# Cystatin-B and an antibody Fv, change by change

The target is cystatin-B, a small inhibitor of cysteine proteases.

Target sequence: MPIVGGPGQAKEADASIQQICNKIKACAEKKAGVNFSLFKAISYKTQVVAGTNYFIKVHVGGDVYAHVRVLNLSSNGGELQLTSIKYPKILSDPIEYF

Starting binder: VH: EVQLVESGGGLVQPGGSLRLSCAASGFTFSDDYMHWVRQAPGKGLEWVASIKLSDGSTSYADSVKGRFTISADTSKNTAYLQMNSLRAEDTAVYYCARGDPEFVISDNFKRFAYWGQGTLVTVSS VL: DIQMTQSPSSLSASVGDRVTITCRASQSIVAFLAWYQQKPGKAPKLLIYSAQVLQSGVPSRFSGSRSGTDFTLTISSLQPEDFATYYCQQSRNLPLTFGQGTKVEIK

Predicted structure:
């Protein structure tokens, strides 16, 4: 049985979420003004809009994290757009809708 | 462009009261903060108070708790600092400040991207 | 409270010099550190936030770095308009606190 996560619950990142991060890494670096030597997805939440918003916690090295919001305009692999980044963050900062 | 304009400074006796205003324009975020930071003559910067515009929550430096009240009127994009029981050590230029409203890269909503020109408060008998 | 200790308190340098100002936090602030420039009679201006991110419109000769709780502002080639006092500020914990400032004088 497929498991449907409830709204607002954070899930551990998987390979598909890491692939999203890899695609928007350069944009995230440009927006943050920092080159990230590490960009590892840790956890995420989703929100249904005209497409899907992904809210992803990303480890960017040492004790520093970032939270990114990525819009997928289509659930069938539409265009990904980095719409927001919050940086710096710490591990204990929860993923929130923003 | 973001603009912050303070007003209300002046000369006041110890124990007196004064109300400062900070009129803001050009910002587009609903989740922003307004801050007051002061600088005594010839001295460094001291954070005084902050208000979150979306829910009205406030925070204060220990040196002013119980004497100063920060408030905001979001319909006028204006923050206020009501200063009561003023003391000589409250003499300073008072700046209002806020974060960067251009993009939601808000890692640090308590950094001060925009500042007003300041208003002088002198507490002296 | 988190104390921010700046050094030096003042320095004199010539146009073209490399200038380094340091700021030490009394406990970890991660990368929650900003640098400001203030000229006499003017409000402070944000230069660097998140320890190393340049604010929009700030010249690239300014840079910031972090090593643990030690933070550095560097001006790679000092210009006449860089004569000012510089402050660091932590935003990790309330109360928000500033360093005592570093006055940079042009010889």

The site spans a helix end (Lys31, Ala32), strands (Val64, Thr83 to Lys86) and loops (Gly33, Val34, Asp63, Tyr87, Pro88, Ile90). Heavy- and light-chain residues carry H: and L:, unprefixed residues are the target's, and numbering is sequential along each chain.

Every structure and outcome here is computed, with nothing measured. Each candidate is made from, and compared with, the best design so far, called the incumbent.

## 1. L:Gln52Asn

L:Gln52, in CDR-L2, rests against Val34. Does L:Gln52Asn hurt binding?

Prediction: Yes, it hurts, and the change is dropped. No reliable pose emerges. The shorter asparagine may fail to reach Val34, though that is a guess.

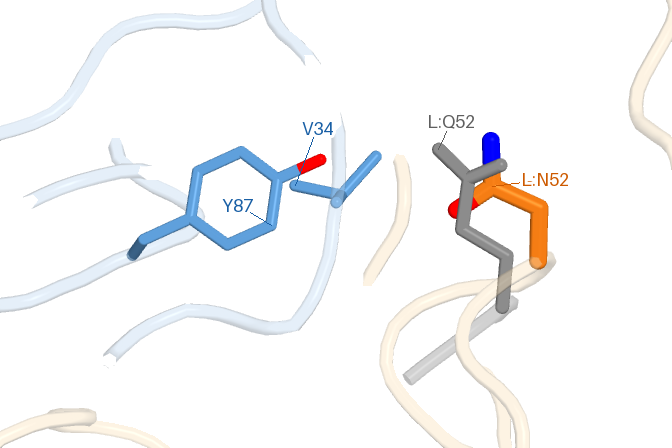
L:Gln52Asn beside Val34 and Tyr87, with the old side chain gray, the new one orange and target residues blue. Throughout, dashed lines are the polar contacts of just the one model drawn; the text goes by what most predictions agree on, which may be fewer bonds.

## 2. L:Val53Ile

L:Val53, in CDR-L2, grazes Ala32, Gly33, Val34 and Tyr87. Is the L:Val53Ile variant worse at binding than the incumbent?

Prediction: No, it is about equivalent, so valine stays. Isoleucine settles against Val34 and Tyr87, but extra hydrophobic contact here apparently buys little.

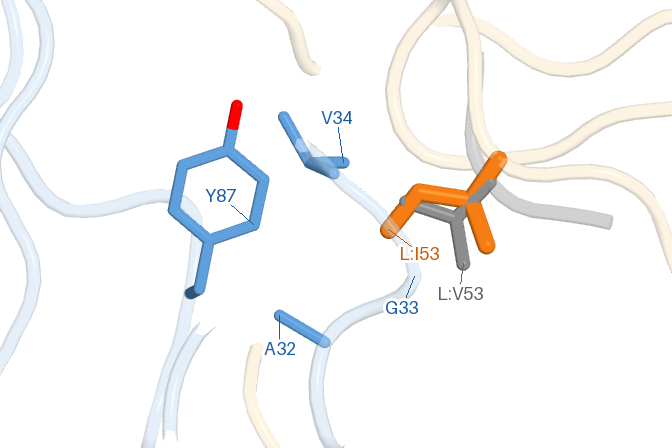
L:Val53Ile with Ala32, Gly33, Val34 and Tyr87.

## 3. L:Tyr49His

L:Tyr49, a framework residue bordering CDR-L2, makes no lasting target contact. What would you expect from L:Tyr49His?

Prediction: Expect stronger binding, probably; this becomes the incumbent. The smaller histidine makes no lasting contact either, so the contacts leave the gain unexplained.

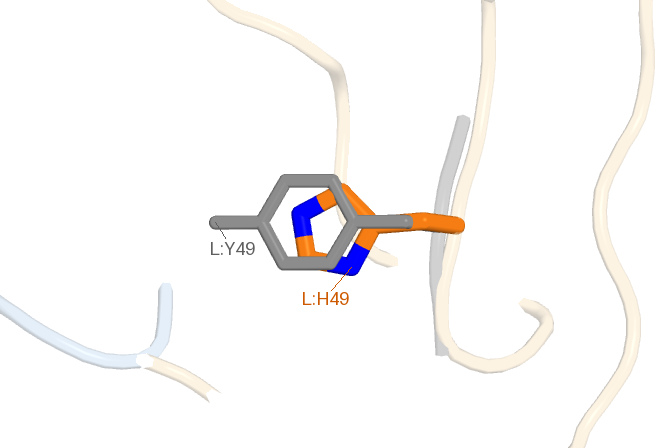
L:Tyr49His, with no target residue near enough to draw.

## 4. H:Asp107Glu and L:Ser28Asp

H:Asp107, in CDR-H3, has no steady partner in the incumbent, while L:Ser28, in CDR-L1, brushes Asp63. With H:Asp107Glu and L:Ser28Asp, is binding stronger or weaker?

Prediction: Neither; about equal, and neither change is kept. H:Glu107 finds no partner. L:Asp28 puts a negative charge near Asp63, but any repulsion seems tolerable, perhaps because the contact is peripheral.

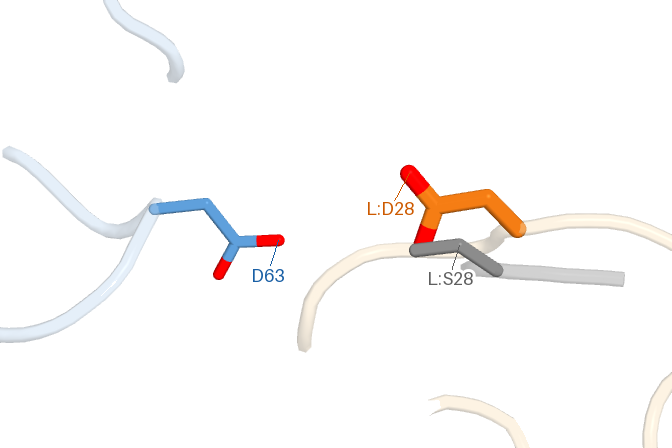
L:Ser28Asp beside Asp63.

## 5. H:Ile105Leu and L:Ala31Pro

H:Ile105, in CDR-H3, pairs its backbone with that of Ile85, and L:Ala31, in CDR-L1, lies against Pro88. Could you say whether H:Ile105Leu with L:Ala31Pro is favourable?

Prediction: No, highly unfavourable, and the pair is discarded. The complex cannot be modelled with confidence. Leucine lacks isoleucine's strand-favouring branch near the backbone, and proline constrains a loop; either could be responsible.

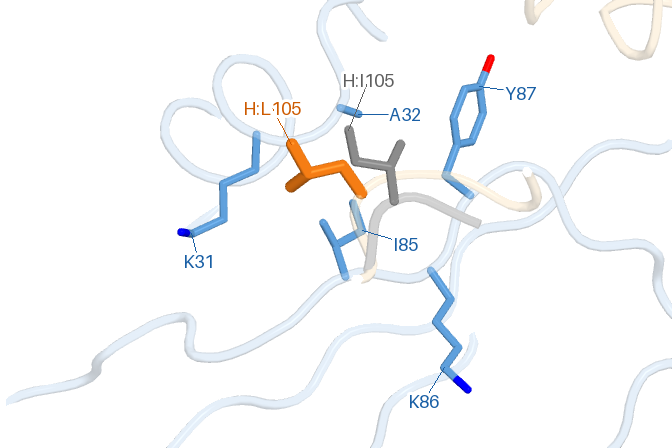
H:Ile105Leu with Lys31, Ala32, Ile85, Lys86 and Tyr87.

## 6. H:Lys110His

H:Lys110, in CDR-H3, has no persistent contact with the target. How would you characterise the impact of H:Lys110His on the bound state?

Prediction: It is essentially unaltered, and lysine stays. Histidine is equally unengaged, which probably explains the indifference.

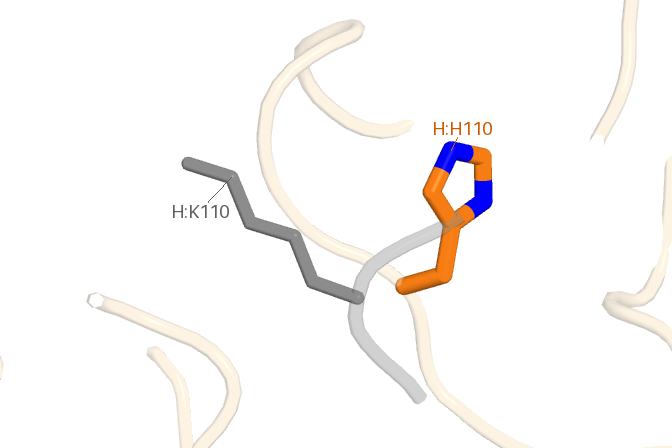
H:Lys110His, with no target residue in drawing range.

## 7. H:Phe103Tyr and L:Val53Gly

H:Phe103, in CDR-H3, skims Ser84 and Ile85, and L:Val53 grazes Ala32 to Val34 and Tyr87. Do H:Phe103Tyr and L:Val53Gly hurt binding?

Prediction: No, they help, and both are carried forward. The backbone of H:Tyr103 hydrogen-bonds to Lys86. L:Gly53 touches the target only lightly, but L:His49 now bonds to the Ala32 backbone, and L:Leu54 pairs backbones with Gly33. Glycine may let CDR-L2 approach more closely, although the credit cannot be divided between the changes.

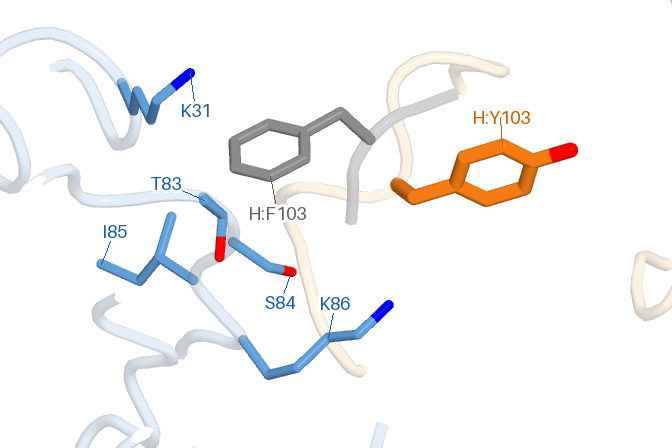
H:Phe103Tyr with Lys31 and Thr83 to Lys86.

## 8. H:Ser106Ala

H:Ser106, in CDR-H3, lies against Lys86, Tyr87 and Lys89 and hydrogen-bonds to the backbones of Tyr87 and Pro88. Is the H:Ser106Ala variant a worse binder than the incumbent?

Prediction: No, it is comparable, and serine remains. Alanine only rests on Pro88, so serine's bonds seem to add little net stability, perhaps because water can replace them.

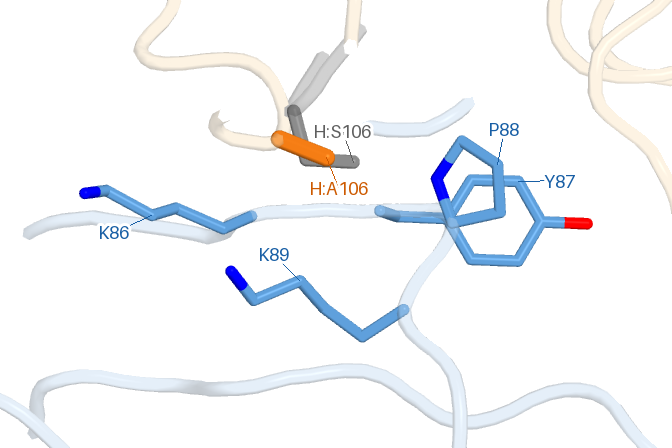
H:Ser106Ala with Lys86, Tyr87, Pro88 and Lys89.

## 9. H:Ser106Ala and L:Leu54Arg

H:Ser106 contacts Lys86 to Lys89, while L:Leu54, in CDR-L2, pairs backbones with Gly33. What would you expect from H:Ser106Ala plus L:Leu54Arg?

Prediction: Expect roughly unchanged binding; the incumbent stands. H:Ala106 just brushes Pro88 and Lys89, and L:Val30 leaves Asp63. L:Arg54 preserves the Gly33 bond, suggesting that this backbone interaction can survive a very different side chain.

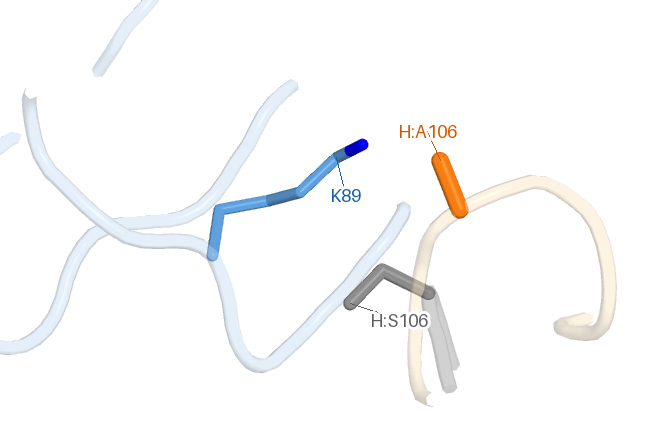
H:Ser106Ala near Lys89, with the old binder laid onto the new pose.

## 10. H:Val104Ile, H:Asn108Gly and H:Phe112Arg

In CDR-H3, H:Val104 sits against Lys31 and Ile85, while H:Asn108 and H:Phe112 lack steady target contacts. Do H:Val104Ile, H:Asn108Gly and H:Phe112Arg make binding stronger or weaker?

Prediction: Stronger, and all three join the incumbent. The pose shifts: H:Ile104 leans on Lys86, H:Tyr103 pairs backbones with Tyr87, and H:Ile105 nestles against Lys31 and Ala32. H:Gly108 and H:Arg112 stay unengaged. The loop seems to sit better as a whole, with no single change shown to be the cause.

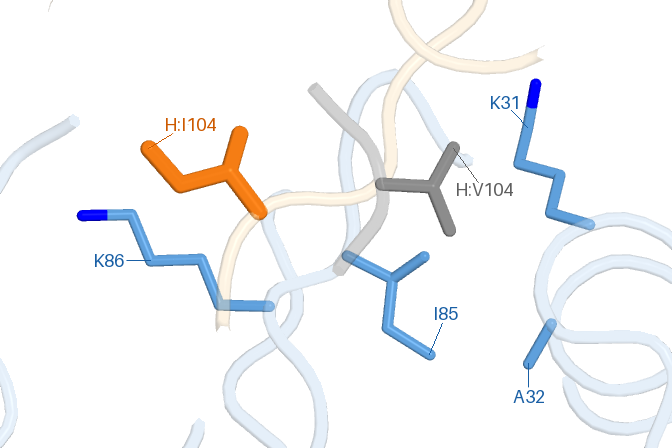
H:Val104Ile with Lys31, Ala32, Ile85 and Lys86.

## 11. L:His49Tyr and L:Gly53Ile

L:His49 rests on Ala32 and bonds to its backbone, and L:Gly53 skims Ala32 to Val34. Would you call L:His49Tyr with L:Gly53Ile favourable?

Prediction: No, strongly unfavourable, so neither is kept. L:Ile53 meets Val34 and Tyr87, but L:Tyr49 loses hold of Ala32 and the bond between L:Leu54 and Gly33 disappears. The added bulk plausibly holds CDR-L2 away from the target's backbone.

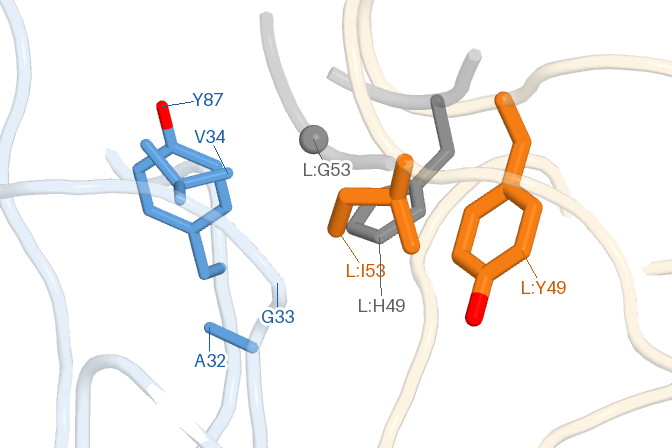
L:Gly53Ile and L:His49Tyr with Ala32, Gly33, Val34 and Tyr87.

## 12. L:Ser50Arg and L:Leu54Pro

L:Ser50, in CDR-L2, sits against Tyr87 and Pro88, and L:Leu54 bonds to Gly33. How do L:Ser50Arg and L:Leu54Pro affect the bound state?

Prediction: It is greatly destabilised, and the incumbent stays. L:Arg50 keeps serine's contacts and bonds to the Ala32 backbone, while L:Val30 reaches Val64. However, L:His49 loses its Ala32 bond, H:Asp107 loses a salt bridge with Lys31, and L:Pro54 disengages. Proline has no backbone NH to donate, and arginine may displace the histidine; either could contribute.

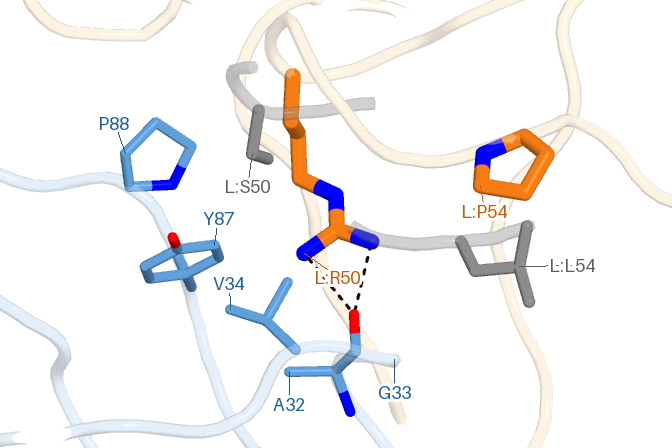
L:Ser50Arg and L:Leu54Pro with Ala32 to Val34, Tyr87 and Pro88.

## 13. L:Val30Tyr, L:Ala31Met and L:Leu54Asn

In CDR-L1, L:Val30 touches Asp63 and Ile90, and L:Ala31 touches Pro88; L:Leu54 bonds to Gly33. Do L:Val30Tyr, L:Ala31Met and L:Leu54Asn hurt binding?

Prediction: Yes, badly, and all are discarded. L:Tyr30 and L:Met31 retain the old contacts, with methionine adding Val64, but L:Asn54 merely grazes Gly33. The pose shifts, breaking H:Tyr103's bond with Tyr87 and parting H:Ile105 from Lys31 and Ala32. A bulkier CDR-L1 may lever the binder out of position, though the asparagine could share the blame.

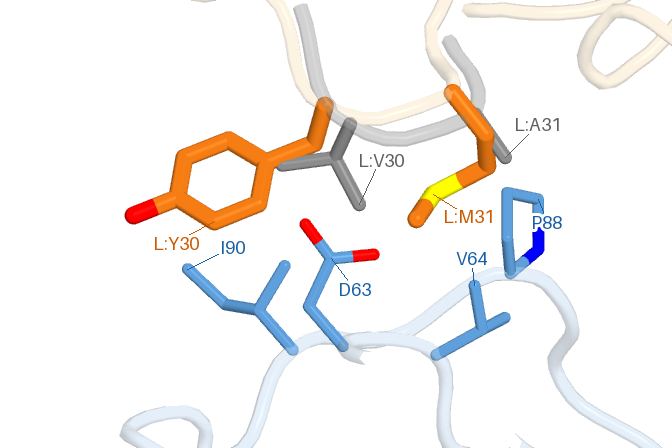
L:Val30Tyr and L:Ala31Met with Asp63, Val64, Pro88 and Ile90.

## 14. L:Ser50Asn

L:Ser50 lies against Tyr87 and Pro88. Does the L:Ser50Asn variant bind worse than the incumbent?

Prediction: Yes, far worse, so serine stays. Asparagine touches the same residues, yet L:His49 loses its bond to Ala32, as it does in the arginine candidate. A larger side chain here appears to disturb the neighbouring histidine.

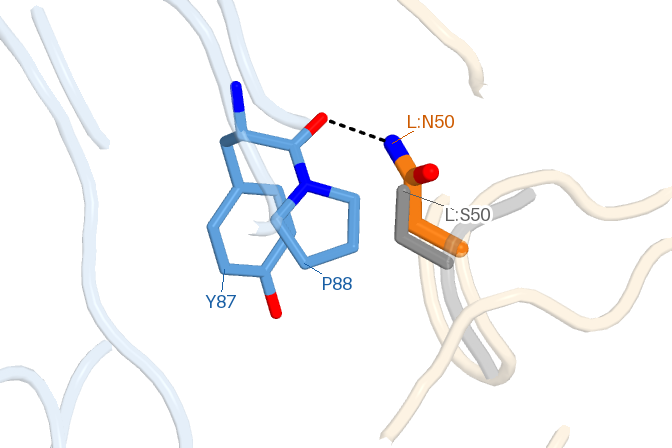
L:Ser50Asn beside Tyr87 and Pro88.

## 15. H:Tyr103Phe and L:Gly53Val

H:Tyr103 pairs backbones with Tyr87, and L:Gly53 lightly touches Ala32 to Val34. What would you expect from H:Tyr103Phe with L:Gly53Val?

Prediction: Expect much weaker binding; the incumbent stands. H:Phe103 only brushes Tyr87, and L:Val53 grazes Ala32, Gly33 and Tyr87. The bonds from L:His49 to Ala32 and L:Leu54 to Gly33 vanish, and H:Ile105 leaves Lys31. This fits a need for room at L:53, though the missing tyrosine hydroxyl may also matter.

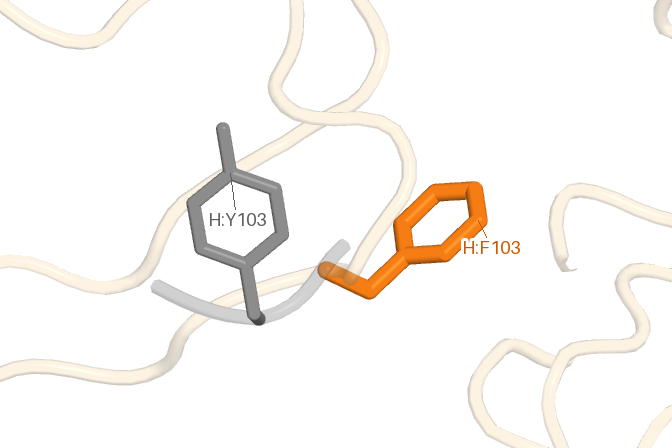
H:Tyr103Phe, with the old binder laid onto the new pose and no target residue near enough to draw.

## 16. H:Ile104Glu, L:Gly53Val and L:Leu54Ile

H:Ile104 leans on Lys86, L:Gly53 skims Ala32 to Val34, and L:Leu54 bonds to Gly33. With H:Ile104Glu, L:Gly53Val and L:Leu54Ile, is binding stronger or weaker?

Prediction: Much weaker, and none is retained. H:Glu104 lies against Lys86 without forming a salt bridge. L:Val53 makes only glancing contacts, L:Ile54 disengages, and L:His49 loses its Ala32 bond. Crowding in CDR-L2 is again a plausible cause, but the glutamate's effect cannot be separated out.

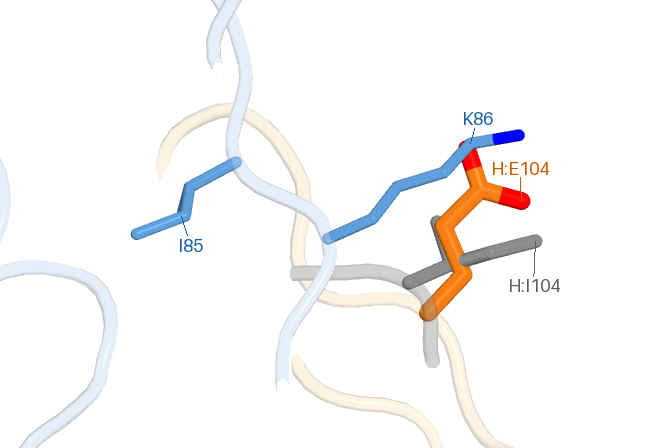
H:Ile104Glu beside Ile85 and Lys86.

## 17. H:Tyr103Phe, H:Ile104Val and L:His49Tyr

H:Tyr103 bonds to Tyr87, H:Ile104 rests on Lys86, and L:His49 both touches and bonds to Ala32. Could you say whether H:Tyr103Phe, H:Ile104Val and L:His49Tyr are favourable together?

Prediction: No, very unfavourable, and the incumbent stays. H:Phe103 and H:Val104 keep those contacts, and L:Tyr49 still bonds to the Ala32 backbone. Close packing against Ala32 is lost at both L:49 and H:Ile105, which may contribute but hardly explains so large a drop.

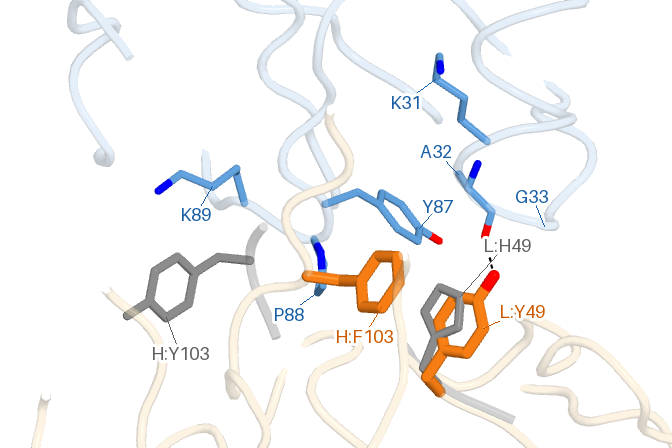
H:Tyr103Phe and L:His49Tyr with Lys31 to Gly33 and Tyr87 to Lys89.

## The best design

Candidate 10 is the best overall, with a confidently modelled interface and far better predicted binding than the start. It carries L:Tyr49His, L:Val53Gly, H:Phe103Tyr, H:Val104Ile, H:Asn108Gly and H:Phe112Arg.

Final sequence: VH: EVQLVESGGGLVQPGGSLRLSCAASGFTFSDDYMHWVRQAPGKGLEWVASIKLSDGSTSYADSVKGRFTISADTSKNTAYLQMNSLRAEDTAVYYCARGDPEYIISDGFKRRAYWGQGTLVTVSS VL: DIQMTQSPSSLSASVGDRVTITCRASQSIVAFLAWYQQKPGKAPKLLIHSAQGLQSGVPSRFSGSRSGTDFTLTISSLQPEDFATYYCQQSRNLPLTFGQGTKVEIK

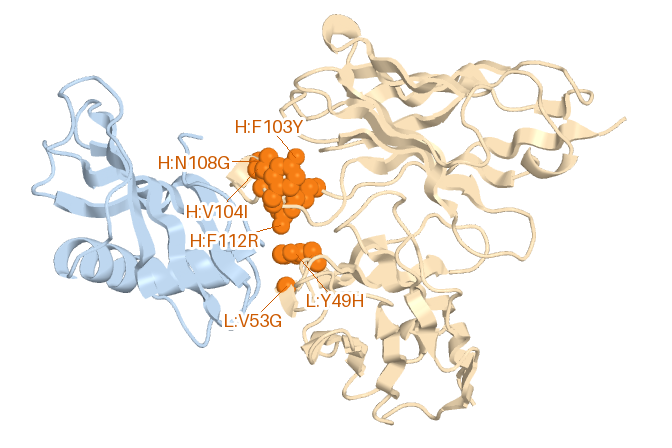
The final complex, target pale blue and binder pale orange, with side chains that differ from the start as orange spheres.

## What does this target want from a binder?

The predictions favor a binder that meets the target's exposed backbone in two regions. Along Ile85 to Tyr87, CDR-H3 supplies backbone bonds from H:Tyr103 and H:Ile105, with hydrophobic H:Ile104 against Lys86 and H:Ile105 also covering Lys31 and Ala32. At Ala32 and Gly33, the favored arrangement is histidine at L:49, a small serine at L:50, glycine at L:53, and leucine or arginine at L:54 to keep the backbone bond.

Around these, the modelled interface has compact L:Val30 against Asp63 and Ile90, and L:Ala31 and aromatic L:Phe32 against Pro88. Salt bridges join H:Asp107 to Lys31 and L:Arg66 to Asp63, though their value is never isolated.

The predictions argue against enlarging L:50 or shortening L:Gln52 to asparagine. With less certainty, since these changes come in groups, they disfavor restoring a side chain at L:53, proline at L:31 or L:54, and bulk at L:30 and L:31. Added side-chain contact is a poor trade when it costs the backbone hydrogen bonds.